Substitutions in a minibinder against preprotein translocase subunit SecB

Target, SecB from Burkholderiales: MEALNVRPKLVSFRATRFHGENPVSTQKAQPLTLELTQTIEVGLAIETEKENQFQAIVKIDFVATAKQADSGEKAAEFTAGYEAKYEYPAGVVEEQVAPLFEQEVYQYMLVSQSFPLAMTHFRRELQSFGVDARMLPLGI

Starting binder and first reference: MRIVEEGGWRYYVWKRKIIRFIGDDGYIPAIIDIRELDDEEEEIEVTITLLGEEDEEEYLEEALALALAAVAASGKKKRIRIRIIRR

Predicted starting complex, target first:
Amino acid sequence: MEALNVRPKLVSFRATRFHGENPVSTQKAQPLTLELTQTIEVGLAIETEKENQFQAIVKIDFVATAKQADSGEKAAEFTAGYEAKYEYPAGVVEEQVAPLFEQEVYQYMLVSQSFPLAMTHFRRELQSFGVDARMLPLGI
Amino acid sequence: MRIVEEGGWRYYVWKRKIIRFIGDDGYIPAIIDIRELDDEEEEIEVTITLLGEEDEEEYLEEALALALAAVAASGKKKRIRIRIIRR
């Protein structure tokens, strides 16, 4: 059979950090623009002392900056990091998996499972700081 | 690809960076996806996905200017490849 069915299961997802600031200092309401930078790392982690002990890992970082539309001045800033870990079925060996990580389709398959979880958490945090996050995409 | 060792593990890491501009009325209805094509790459791929309805040419020029400014802020000389996608 083809190696196309070598898919791990998402087994853990967590926020690793979150920092946010939205100081409210004026009653004057102005439109805000939101710039979102997403940095995504996909990795194959291999344990150094045990044979055939490996995981797929996705790390997602967000940086969101809210600026006032008329002045361009920063009104708020948020950063967050997330980590997702994946485990492979028994009998899957490293030689089957490692070449697949060079394929963008395989990387996308992993990211598509964890990105909505990260963005859902990020949106909730922004909303708790009074930033309307409904326009942020749930998919990559 | 980058190799990192930490805490008894060895990581083989592939990285991608995506910048999106999201605003209220009058903002550019586009997604700007800036992708570096490996660890030592001399090339950046910029994909601009147009989300608006009409007058997309005006939005495209503004989105391109913002994308090029963001790439320039990275501080490295790189070849830039641009793709435009309509949705």

Every structure here is computed, and every outcome comes from comparing predicted interfaces rather than from measurement.

If V13W is made in the binder, would you predict stronger or weaker binding?

Prediction: Stronger. With Val13 in its second strand, the binder has no reliable placement, whereas Trp13 lies across target Glu41, Val42, Gly43, Ile57 and Lys59. Glycine has no side chain, so the broad indole probably fills the space above it. This variant becomes the reference.

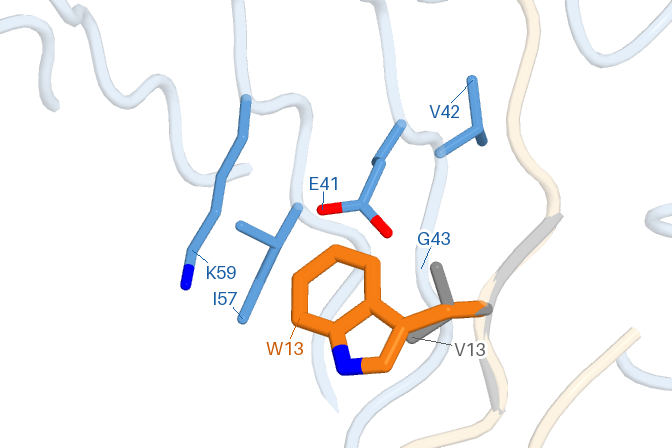
V13W beside target Glu41, Val42, Gly43, Ile57 and Lys59, with the old side chain gray, the new one orange and target residues blue. Throughout, dashed lines are the polar contacts of just the one model drawn; the text goes by what most predictions agree on, which may be fewer bonds.

Is the combination of W14E, K15M and D24W harmful or helpful?

Prediction: Harmful, apparently. In the reference, binder Trp14 meets target Phe101 and Glu102, Lys15 meets target Thr39 and Glu41, and Asp24 meets target Leu32. The variant cannot be placed reliably and is dropped. Lost aromatic contact and poorer charge matching are plausible causes, but neither is isolated.

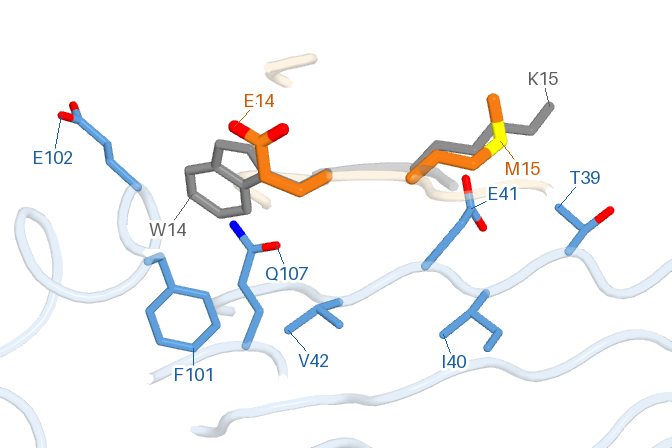
W14E and K15M near target Thr39, Glu41, Val42, Phe101 and Glu102.

Would you expect G23V to loosen the binder's hold?

Prediction: No, the hold is about the same. Binder Gly23, in a loop, only grazes target Leu32 and Met135, and valine only grazes target Thr33, so little seems to be at stake. The reference keeps glycine.

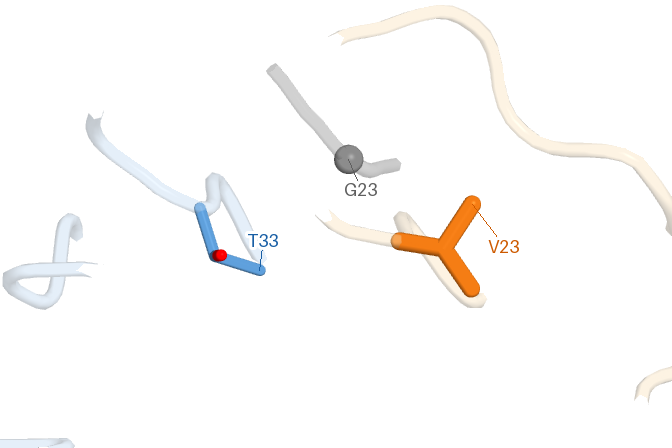
G23V beside target Thr33.

With W13Y, K17S and I19L together, is the predicted binding stronger or weaker?

Prediction: Weaker. The substitutions replace the indole over target Gly43 and both binder side chains touching target Thr37, and no dependable pose remains. Their effects cannot be separated here, and none is kept.

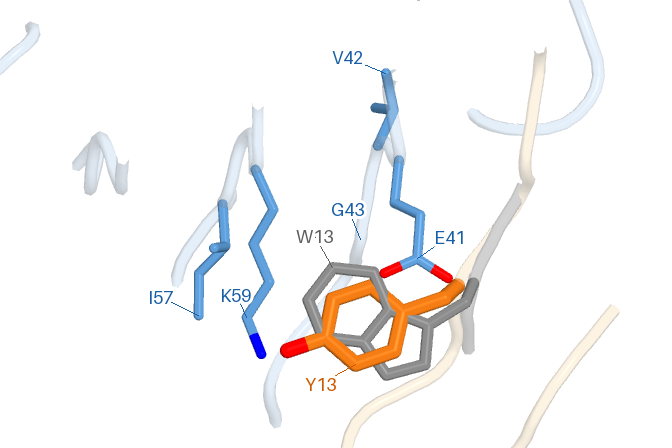
W13Y with target Glu41, Val42, Gly43, Ile57 and Lys59.

Is W13N harmful or helpful?

Prediction: Harmful, apparently. The binder is left without a settled placement. Small, polar asparagine presumably cannot cover the surface that tryptophan spans between target Glu41, Ile57 and Lys59. The reference keeps Trp13.

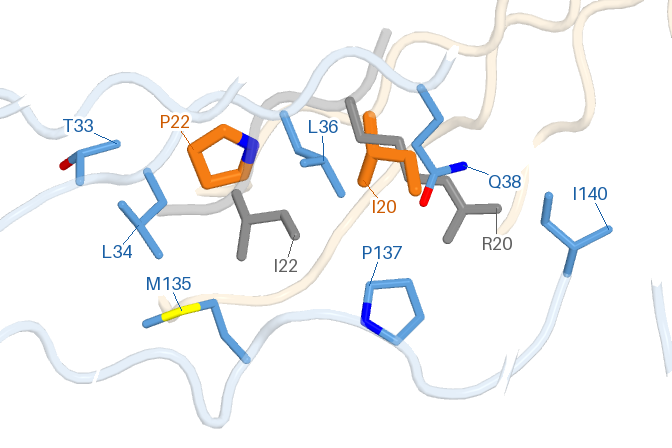
R20I and I22P near target Leu34, Leu36, Met135 and Pro137.



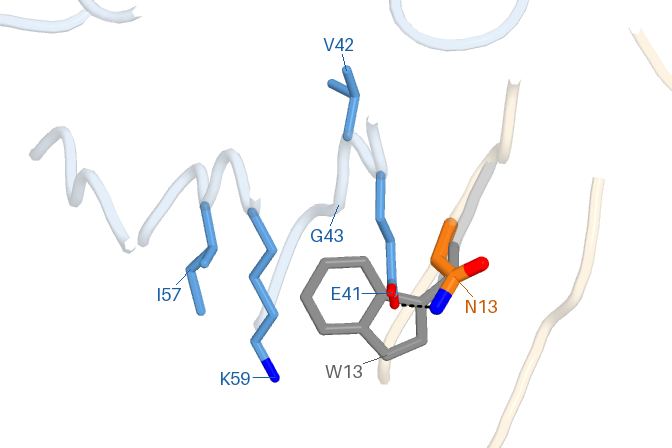
W13N with target Glu41, Val42, Gly43, Ile57 and Lys59.

Would you expect R20I, I22P and E40D, a variant that comes just before W13N against the same reference, to loosen the hold?

Prediction: No, it is essentially unchanged. Binder Ile20 retains arginine's backbone hydrogen bond to target Leu36 and its contact with target Pro137. Pro22, which has no amide hydrogen, loses the backbone bond to target Leu34 and rests against that residue instead of target Met135 and Leu136. Binder position 40 makes no lasting contact either way. This end of the strand seems tolerant, but the reference stands.

If W14Y is made, would you predict a stronger or weaker binder?

Prediction: Neither; comparable to before. Tyrosine preserves the backbone bond to target Val42 and the contacts with target Phe101 and Glu102, suggesting that either aromatic ring serves. It also reaches target Gln107, and binder Arg20 gains a hydrogen bond to target Gln38, without evident benefit. The reference keeps Trp14.

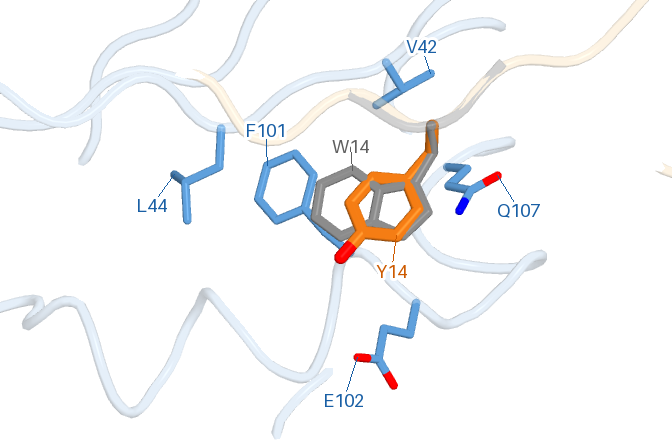
W14Y among target Val42, Leu44, Phe101, Glu102 and Gln107.

Does I44V harm or help?

Prediction: It helps greatly. Neither residue at this position in the binder's fourth strand touches the target steadily. Binder Arg20 gains contact with target Leu36, which hardly explains so large an effect. Removing a methyl group may let the binder's own fold settle differently. This variant becomes the reference.

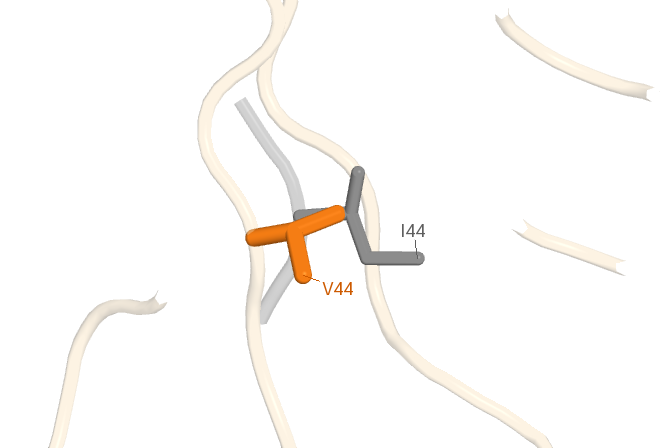
I44V, with the old binder laid onto the new pose and no target residue close enough to draw.

Would you expect L66A to loosen the hold?

Prediction: No, it stays comparable. Neither leucine nor alanine at this site in the binder's helix has a lasting target contact. Binder Arg20 loses its contact with target Leu36, which suggests that this contact matters little by itself. The reference is unchanged.

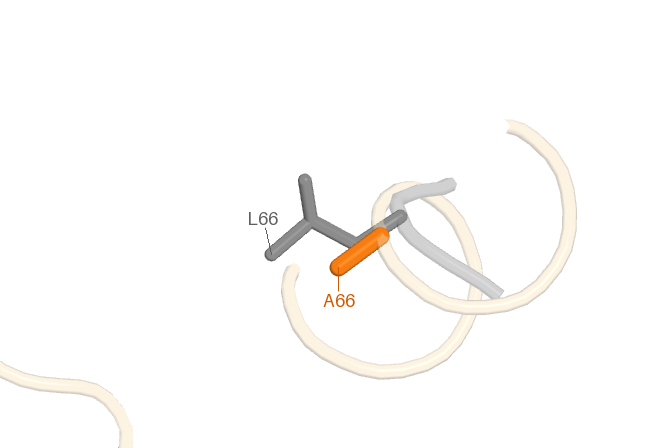
L66A, with no target residue close enough to draw.

Does I18L give stronger or weaker predicted binding?

Prediction: Much weaker. The backbone bond to target Gln38 survives, and binder Arg16 gains contact with target Glu104. However, binder Trp14, Arg20 and Ile22 lose touch with target Gln107, Leu36 and Met135, respectively. Isoleucine branches at its beta carbon and favors strands, so it may hold the second strand in shape. The reference keeps Ile18.

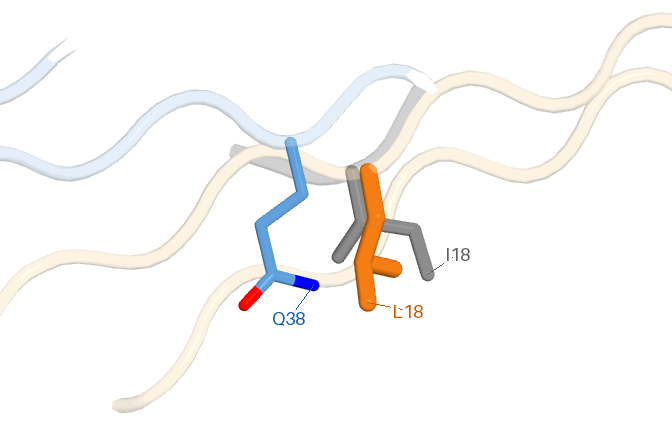
I18L opposite target Gln38.

Is F21H harmful or helpful?

Prediction: Very harmful, apparently. Both rings lie against target Glu35, and histidine adds a hydrogen bond to it, but binder Ile19 parts from target Thr37. The new bond, competing with water, may not repay the loss of nonpolar packing along the strand. The reference keeps Phe21.

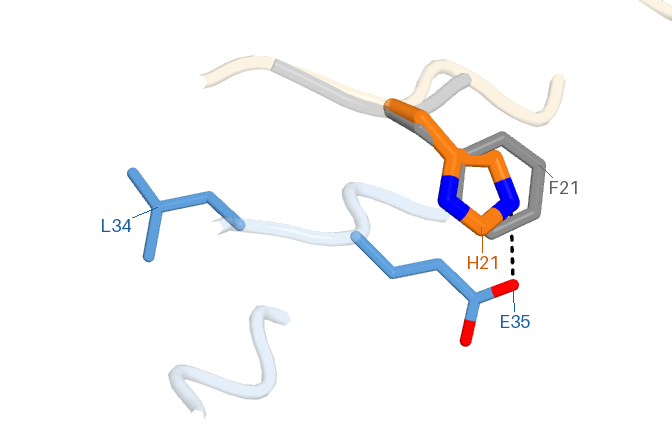
F21H beside target Leu34 and Glu35.

Would you expect I19S to loosen the hold?

Prediction: Yes, greatly. Binder Ile19 rests on target Thr37, whereas the serine variant has no reliable pose. Serine is probably too small and polar to replace a branched hydrocarbon against threonine's methyl group. The substitution is dropped.

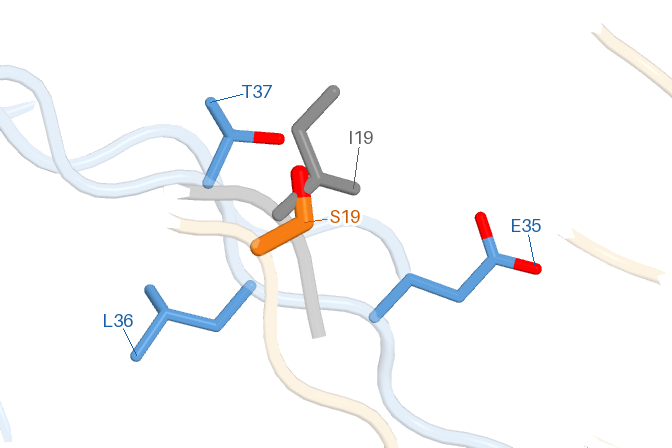
I19S with target Glu35, Leu36 and Thr37.

If G8W is made, would you predict stronger or weaker binding?

Prediction: Much weaker. This loop position keeps its backbone bonds to target Thr48. Binder Trp9 gains contact with target Gln55 and Arg10 forms a salt bridge with target Glu94, while binder Arg35 loses packing against target Glu104. These shifts do not readily explain the result; the loop may need backbone angles that suit glycine. The reference keeps Gly8.

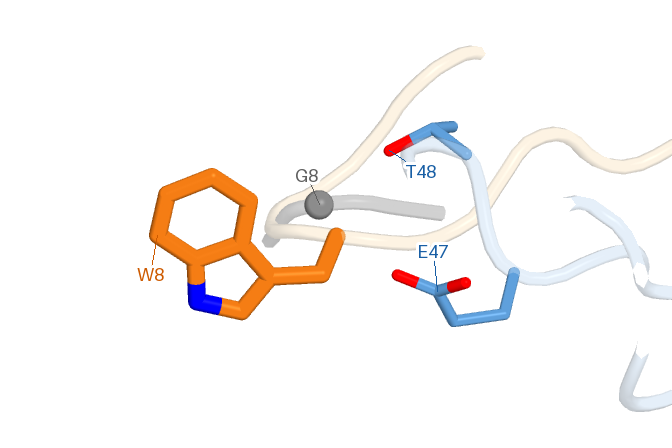
G8W beside target Glu47 and Thr48.

Are I32V, E62R and L66A together harmful or helpful?

Prediction: Helpful, apparently. None of the original residues touches the target steadily, and only Arg62 comes close afterward, near the like charge of target Lys67. The benefit seems indirect: binder Lys17, Ile19 and Ile22 gain contacts with target Thr39, Glu35 and Leu34, respectively, although Ile22 leaves target Leu136. L66A alone is neutral, and no single substitution can be credited. All three enter the reference.

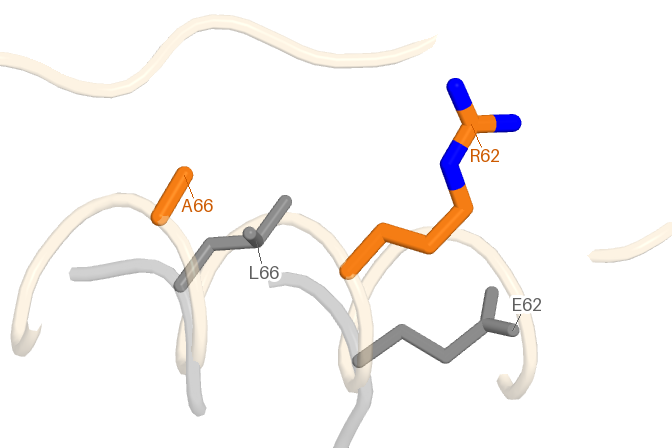
E62R and L66A, with no target residue close enough to draw.

Would you expect K17L to loosen the hold?

Prediction: No, it is much the same. Binder Lys17 touches target Thr37 and Thr39, and leucine retains only the first. Neither the charge nor the second contact seems essential. The reference keeps lysine.

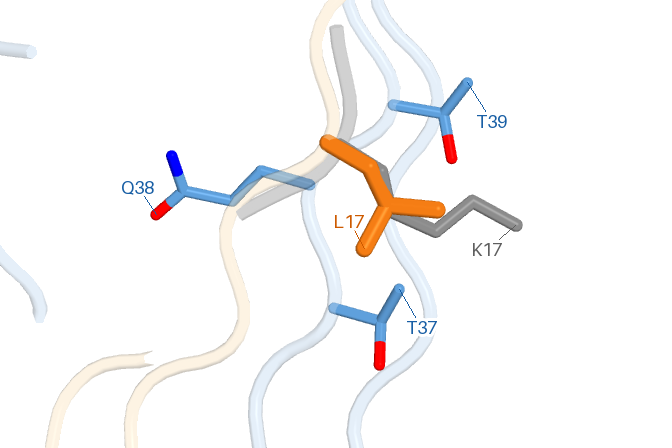
K17L opposite target Thr37, Gln38 and Thr39.

With R2N, R10Q and F21L, is the predicted binding stronger or weaker?

Prediction: Much weaker. Binder Asn2 cannot keep arginine's salt bridge to target Glu41. Gln10 preserves the contacts with target Ile46 and Thr48, and Leu21 still meets target Glu35, but binder Trp9 and Ile22 lose target Gln53 and Met135, respectively. The salt bridge is a plausible cause, though it is not tested alone. The reference stands.

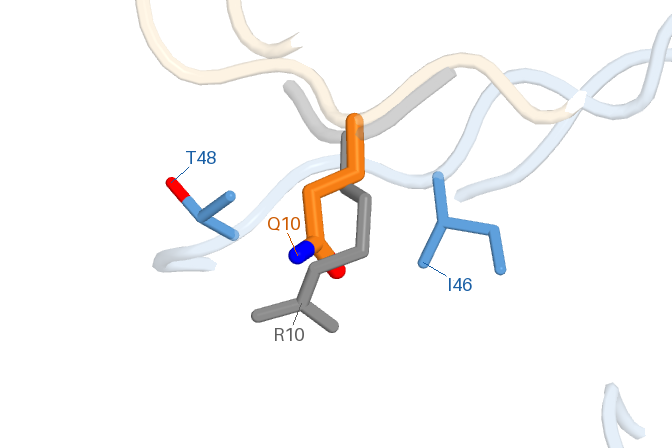
R10Q beside target Ile46 and Thr48.

Is W13Y on its own harmful or helpful?

Prediction: Very harmful, apparently. Tyrosine still touches target Glu41, Gly43 and Lys59 and adds a hydrogen bond to that lysine, but it misses target Val42 and Ile57. Binder Trp9, Arg10 and Trp14 also shed contacts. Together with valine and asparagine, this suggests that the site needs the full breadth of an indole. The reference keeps Trp13.

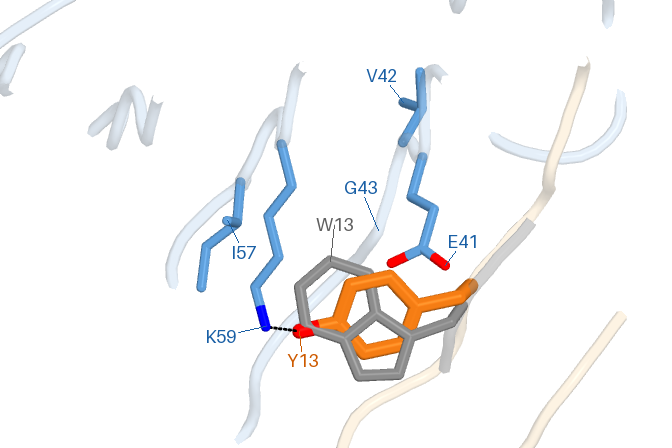
W13Y against target Glu41, Val42, Gly43, Ile57 and Lys59.

Would you expect I19S, I22F and D24M to loosen the hold?

Prediction: Yes, greatly. In the reference, Ile19 meets target Glu35 and Thr37, Ile22 meets target Leu34 and Met135, and Asp24 meets target Pro31 and Ala69. The variant has no dependable placement and is dropped. I19S alone does the same to an earlier reference, so it may be enough to explain this.

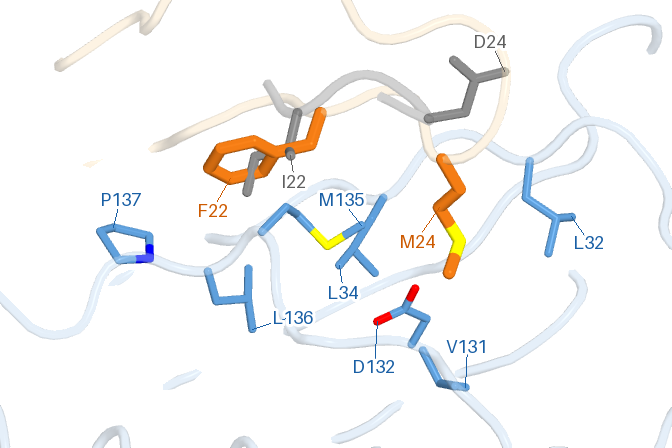
I22F and D24M near target Leu32, Leu34, Met135 and Leu136.

If I19Y is made, would you predict a stronger or weaker binder?

Prediction: Much weaker. Tyrosine keeps contact with target Thr37 but loses target Glu35, and binder Arg35 loses its salt bridge to target Glu104. Since both serine and tyrosine fare badly, the position probably favors isoleucine's compact, branched shape. The reference stands.

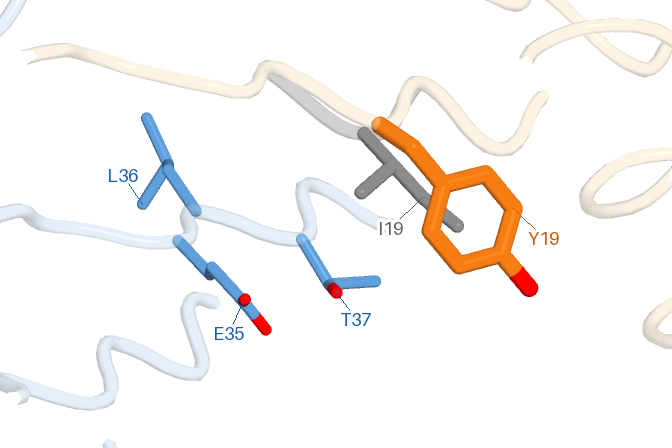
I19Y with target Glu35, Leu36 and Thr37.

The best design overall carries V13W, I32V, I44V, E62R and L66A. It ranks far above the start and has a confidently predicted interface.

Its sequence: MRIVEEGGWRYYWWKRKIIRFIGDDGYIPAIVDIRELDDEEEEVEVTITLLGEEDEEEYLERALAAALAAVAASGKKKRIRIRIIRR

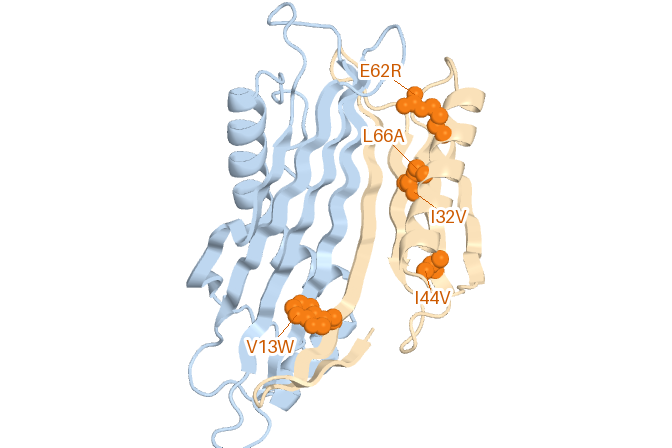
The final complex, with the target pale blue, the binder pale orange and side chains that differ from the start as orange spheres.

The predictions favor a binder whose second strand pairs, backbone to backbone, with the target from Leu34 to Ile46. Along that binder strand they favor tryptophan at 13, an aromatic ring at 14 near target Phe101, isoleucine at 18 and 19, and phenylalanine over histidine at 21, with glycine at 8 in the preceding loop. In the best model, binder Arg2 pairs with target Glu41, and binder Arg16 and Arg35 with target Glu104. Away from the interface, valine is favored at binder position 44.

Binder positions 17, 20, 22 and 23 appear to tolerate some change. The predictions argue against a smaller side chain at 13, a bulky one at 8, leucine at 18, serine or tyrosine at 19, and giving up nonpolar contact for an extra hydrogen bond.